The binder covers a surface of the Immunity protein 63 domain-containing protein where helices present a hydrophobic patch rimmed by charged side chains, and it reaches across to a neighboring set of acidic strands.

Target sequence: MVSNFGELQKTVSLIGAKLGAPKSMLLVRESSPEDGTPHVEFKSEGFEYVSSERGYEIFRKHTHSLDELLFWIISRVAFNMAVDYELSHRAAGKDSRIMIFEKYLSELSRINKEWGKKASDEIEAVLLAAPFSDS

Starting minibinder, 92 residues: DDDDEEIEERLEDLIKRLLKILIFQELQGEPVGSPRDVDRFVDRLFEGDDPEEFREAIDELIERIESSEGNPRVNRKVIRLLRRIYDLARRR

Folding the sequences together gives this model.
């Protein structure tokens, strides 16, 4: 029961265009390239988002929700772009996570308010355990 | 000259992959090693000019990852990347 990769790809591409992401970042994989890049498996009652490398499964996440699947796909794109942004704009002596998290949160919030809230909660949990360490 | 440029480009690509894994795992609540070790490591990689300090940073991070309780499959991938970065950097 797999009939939706084309529709999923279209949806990811439309949302990803709002991030300014290149088309190559927005490719939805139908099977594992075995380098850790996630792929999507359609199931009878939802979706699985799976990462594997060299025959080993790194993670497998299941959801019934298209919105949750899209969050997993798009947030990874936004995060990768935020890292690329930080590397182009590094400030000596600053915690690199400051710029990365600000950019990641800003972009997700701009395209989806609920996704922005989820990203904010993730960042807050990180900072409770490992606060910024500006010198 | 052309070989040096290729090595630098490949090194930058590997370091980007490493950073994306390390910081994304932190964001997912499954940090590789310690978040403070990651931050210190990144600074040493980008700010240091001394090949010995570069090698020490890599060795120290590998040791901390090997002693950590994180996801063993992510840890193994990070260690492989660190070794590739070390090997590639020795050639420049």

The structures and the changes in binding described here all come from computation, with nothing measured. Each variant is made from the best design so far, called the parent sequence, and is compared with it.

## Variant 1: P35S

P35S, in binder helix 2, is predicted to be harmless. The proline rests against target A130, whereas serine only grazes target R97. Binder R36 and D39 gain contacts and R73 loses one, with no net benefit, so the parent sequence stays.

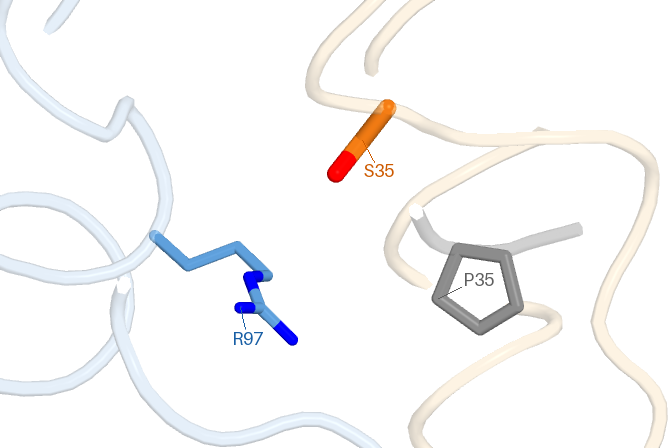
P35S beside target R97, with the old side chain gray, the new one orange and target residues blue. These views use one predicted model apiece and draw its polar contacts as dashes; the text goes by what most predictions agree on, which may be fewer bonds.

## Variant 2: K20L

K20L, in helix 1, is predicted to diminish binding sharply and is dropped. The lysine lies along target N80 and V83 and forms a salt bridge with D84. With leucine, the binder cannot be placed reliably, which suggests that hydrocarbon alone cannot replace a long side chain with a charged tip.

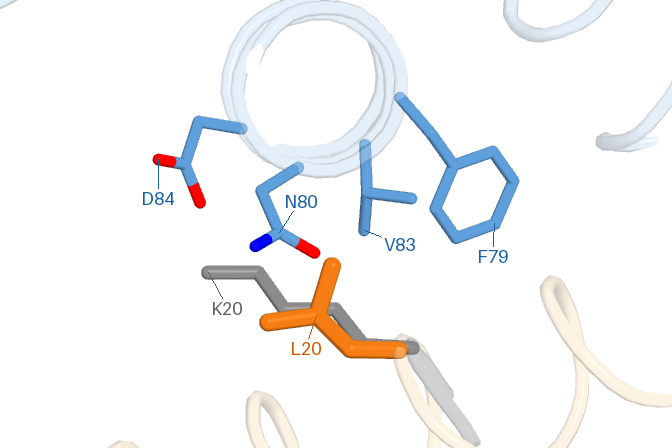
K20L in superposed designs, with target F79, N80, V83 and D84.

## Variant 3: E26Q

Further along helix 1, E26Q is predicted to be harmful. The glutamate sits against target R97 and V126 and pairs with the arginine's charge. Glutamine is similar in size but neutral, and the variant has no dependable binding mode, so the charge probably matters. E26 stays.

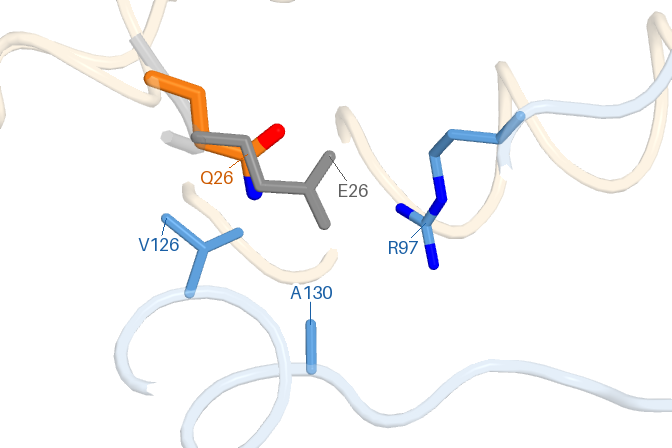
E26Q with target R97, V126 and A130.

## Variant 4: L27F

The helix 1 swap L27F is predicted to be very harmful and is discarded. Leucine nestles among target F79, F101, Y104, E122 and I123. Phenylalanine yields no convincing complex, perhaps because this enclosed site cannot take a larger, rigid ring.

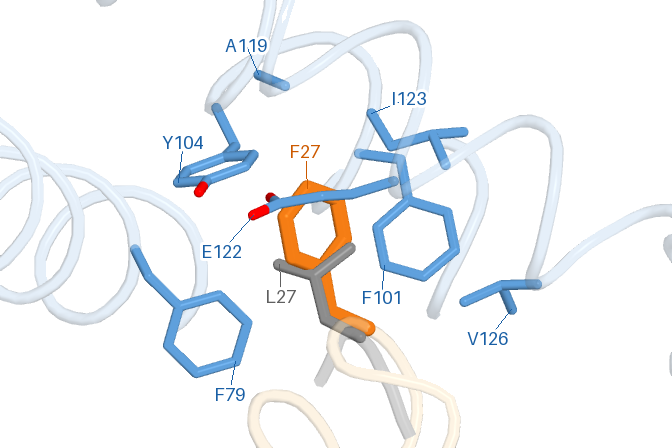
L27F in superposed designs, among target F79, F101, Y104, E122 and I123.

## Variant 5: E26D

Shortening the acid with E26D is predicted to diminish binding greatly. The charge is preserved, yet the binder's placement becomes uncertain. Glutamate, which is retained, may need its extra methylene to pair with target R97 while also touching V126.

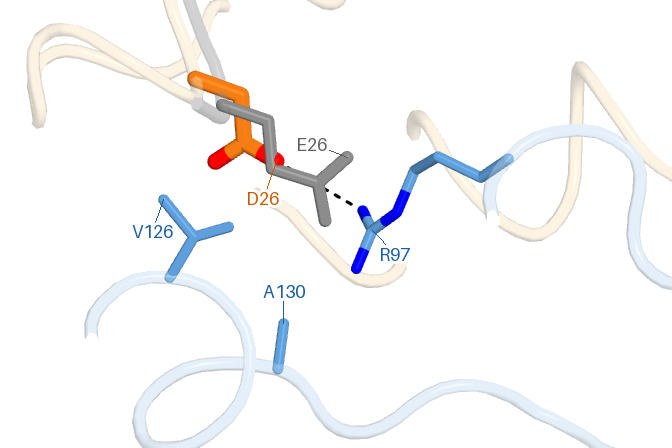
E26D with target R97, V126 and A130.

## Variant 6: F46L

In helix 2, F46L is predicted to boost binding. Phenylalanine presses on target L87 and R90, which leucine only brushes. Meanwhile binder I15 reaches target L87, and binder D39 gains a salt bridge and a backbone hydrogen bond with R90, though binder L27 and R73 lose some contacts. The smaller side chain may let its neighbors settle closer. This variant becomes the parent sequence.

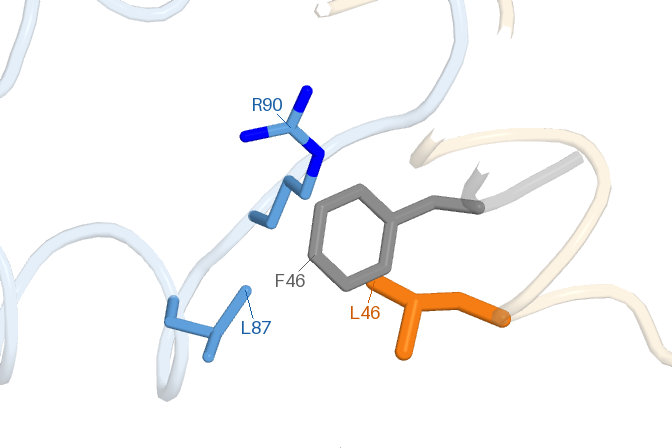
F46L with target L87 and R90.

## Variant 7: E26V

E26V is predicted to be severely harmful and is set aside. Short, branched valine cannot reproduce the salt bridge to target R97, and no reliable arrangement emerges. Being hydrophobic near target V126 apparently does not compensate.

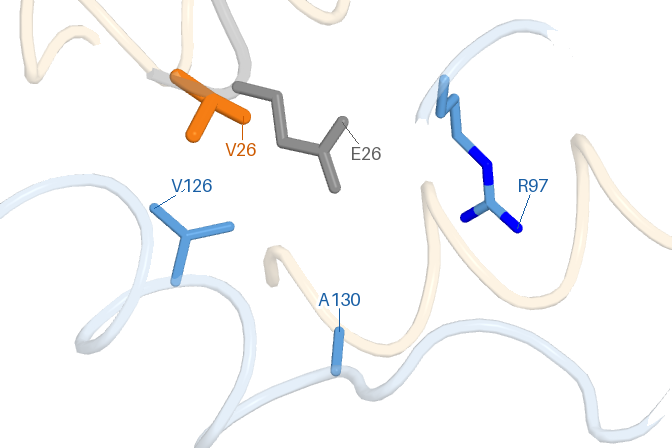
E26V with target R97, V126 and A130.

## Variant 8: R40H

Predicted binding is essentially unchanged by R40H, in helix 2. Arginine just skims target S135 and histidine makes no lasting contact, so there seems little to lose here. The parent sequence keeps R40.

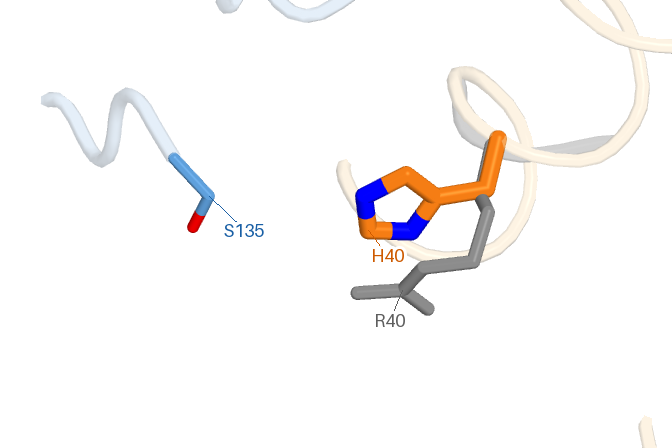
R40H with target S135.

## Variant 9: D39N

Next door, D39N is predicted to diminish binding. Aspartate forms a salt bridge with target R90 and hydrogen bonds with S96, despite lying near the like charge of D95. Asparagine still hydrogen bonds to R90 and S96, but the salt bridge goes, as do contacts from binder V42 and D43, while L27 regains target I123. The attraction to R90 seems to outweigh any repulsion, and D39 stays.

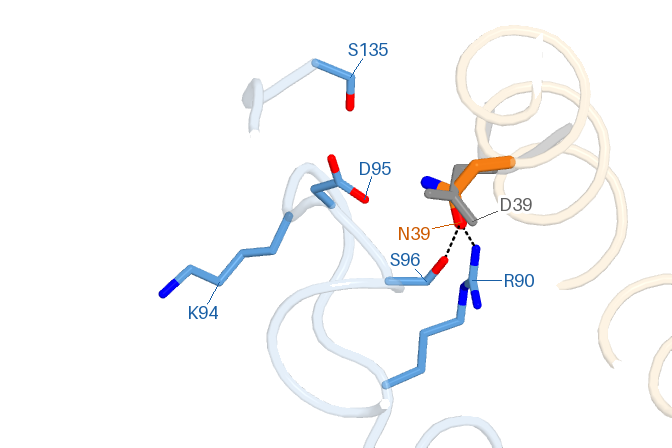
D39N with target R90, K94, D95 and S96.

## Variant 10: E26D

E26D, now alongside L46, is again predicted to be very harmful and is dropped. This time aspartate forms the salt bridge to target R97 but lacks glutamate's close fit against R97 and V126. Added contacts from binder I23 and L27 do not rescue it, so length appears to count as well as charge.

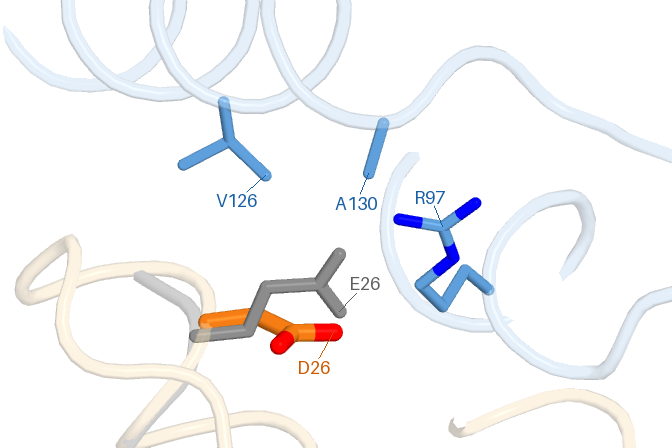
E26D beside target R97, V126 and A130.

## Variant 11: P35S

Repeated in the parent sequence carrying L46, P35S is predicted to be helpful and is carried forward. Here proline leans on target R97; serine hardly meets it, and binder L27 recovers its contact with target I123. Easing away from R97 may help helix 1 seat, although the contacts explain little. The same swap was neutral earlier, so its value depends on the surrounding sequence.

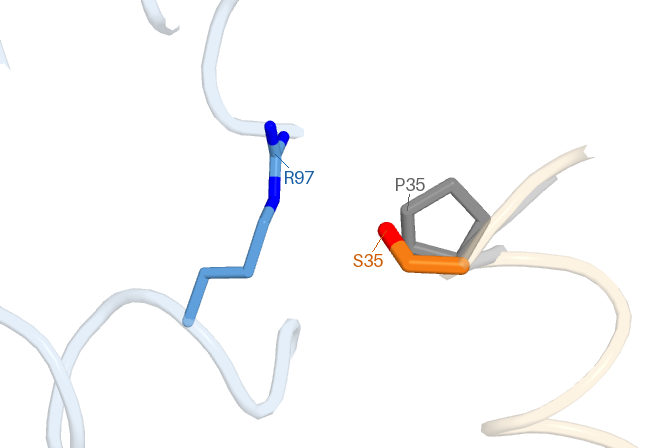
P35S with target R97.

## Variant 12: R73E

The charge reversal R73E, in helix 4, is predicted to diminish binding steeply and is not kept. Arginine lies against target Y56 and hydrogen bonds to it, while glutamate keeps only the packing. A plausible cause of the loss is the new negative charge near strands that already carry target E53 and E57.

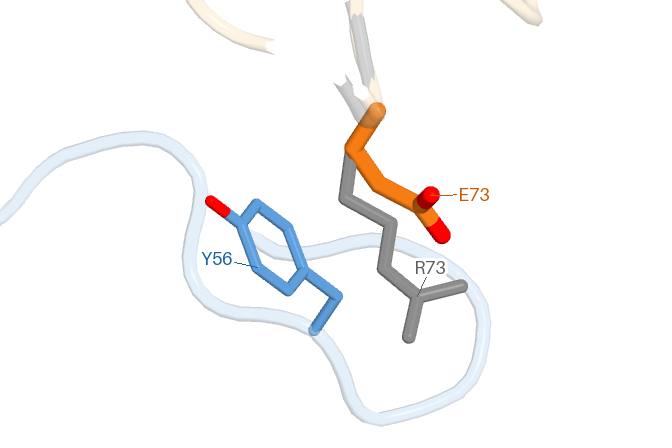
R73E with target Y56.

## Variant 13: K77I

One turn along, K77I is predicted to be highly harmful. Lysine forms a salt bridge with target E53 and a hydrogen bond to the backbone of target D35. Isoleucine can make neither, which probably explains why the binder finds no well-defined position. K77 remains.

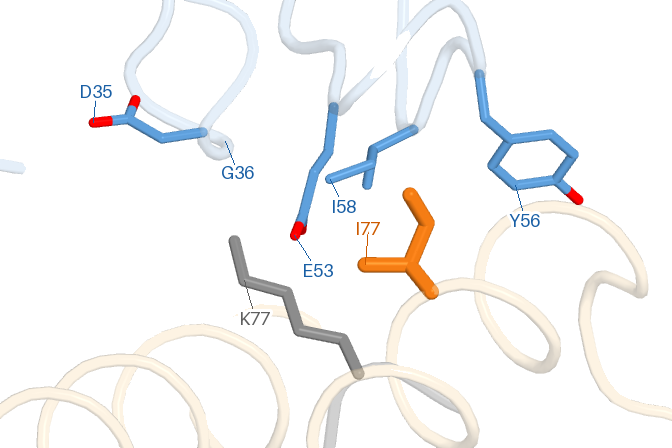
K77I with target D35, G36, E53, Y56 and I58.

## Variant 14: K20A

Trimming the lysine with K20A is predicted to diminish binding drastically. The binder docks differently, with alanine against target R97 and F101 instead of N80, V83 and D84. Together with K20L, this suggests that the salt bridge to D84 helps hold helix 1 in register. The lysine stays.

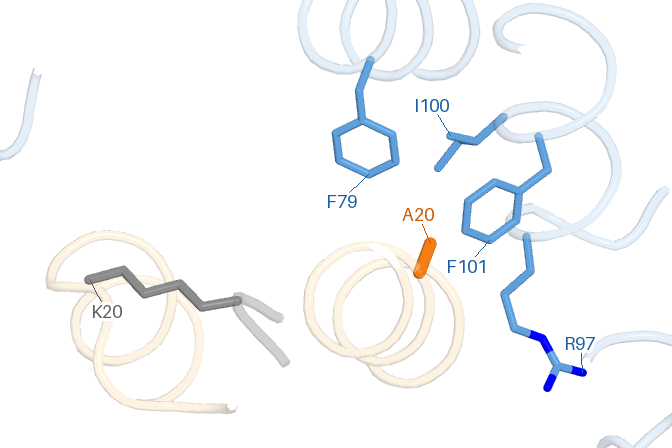
K20A in superposed designs, with target F79, R97, I100 and F101.

## Variant 15: R40L

R40L is predicted to be harmless but brings no gain, so it is not adopted. Arginine has no stable partner on the target in this parent sequence, and leucine only glances off target S135, as befits a peripheral position.

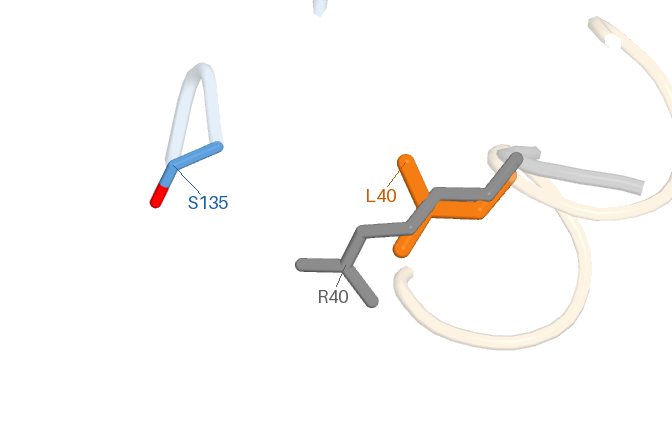
R40L with target S135.

## Variant 16: R73I

The swap R73I is predicted to boost binding and joins the parent sequence. Isoleucine gives up the hydrogen bond to target Y56 but fits against both Y56 and I58, and binder N71 gains a hydrogen bond to the I58 backbone. Hydrophobic contact seems to suit this spot. Since the Y56 hydrogen bond is dispensable here, charge looks the likelier problem with R73E.

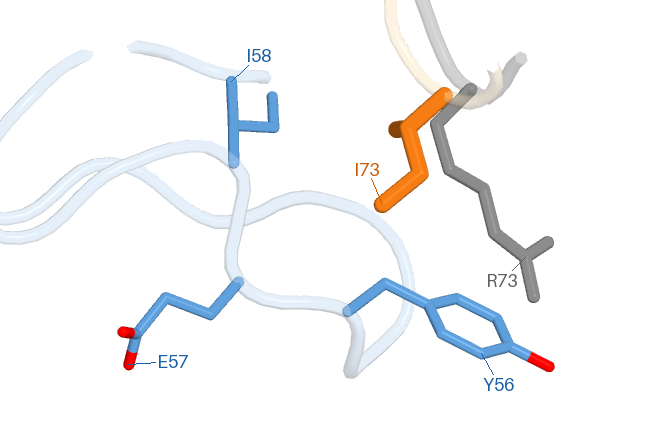
R73I with target Y56, E57 and I58.

## Variant 17: L19I

In helix 1, L19I is predicted to be harmful, and leucine is kept. Both isomers touch target V83, but binder E26 no longer packs against target R97. Branching nearer the backbone may nudge the helix, though the local contacts do not show why.

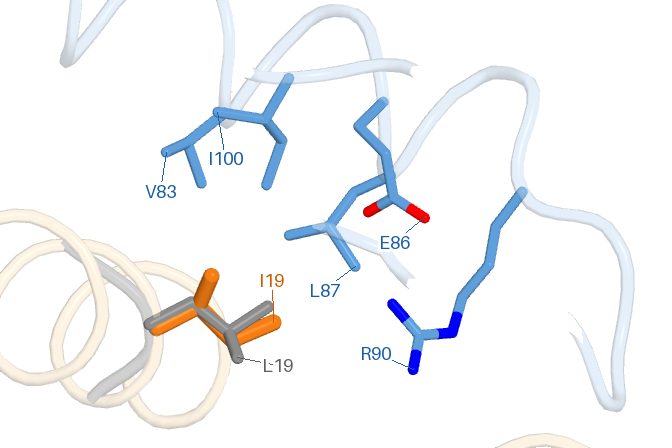
L19I with target V83, E86, L87, R90 and I100.

## What the predictions favor

The best design combines F46L, P35S and R73I, and is predicted to bind far better than the starting design, with a confidently modelled interface.

Final sequence: DDDDEEIEERLEDLIKRLLKILIFQELQGEPVGSSRDVDRFVDRLLEGDDPEEFREAIDELIERIESSEGNPIVNRKVIRLLRRIYDLARRR

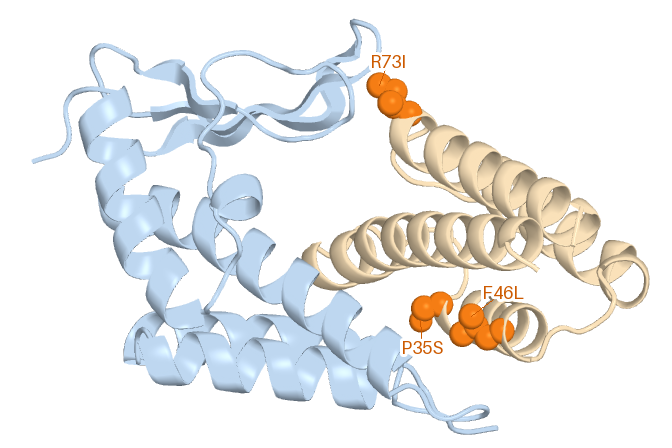
The final complex, with the target pale blue, the binder pale orange and side chains that differ from the start as orange spheres.

The predictions favor a binder whose helix 1 lays I23, F24 and L27 on the hydrophobic patch around target F79 and F101, with leucine preferred over phenylalanine at 27 and over isoleucine at 19. Long charged side chains flank this core: lysine at 20 for target D84, and glutamate at 26 for target R97.

On helix 2 they favor aspartate at 39 for target R90 and S96, leucine at 46 and, alongside that leucine, serine at 35. Position 40 tolerates both swaps tried. On helix 4 they favor isoleucine at 73 against target Y56 and I58, and lysine at 77 for target E53 and D35. The changes to avoid are removing the charge at binder position 20, 26, 39 or 77, shortening the acid at 26, adding bulk at 27 and placing an acid at 73.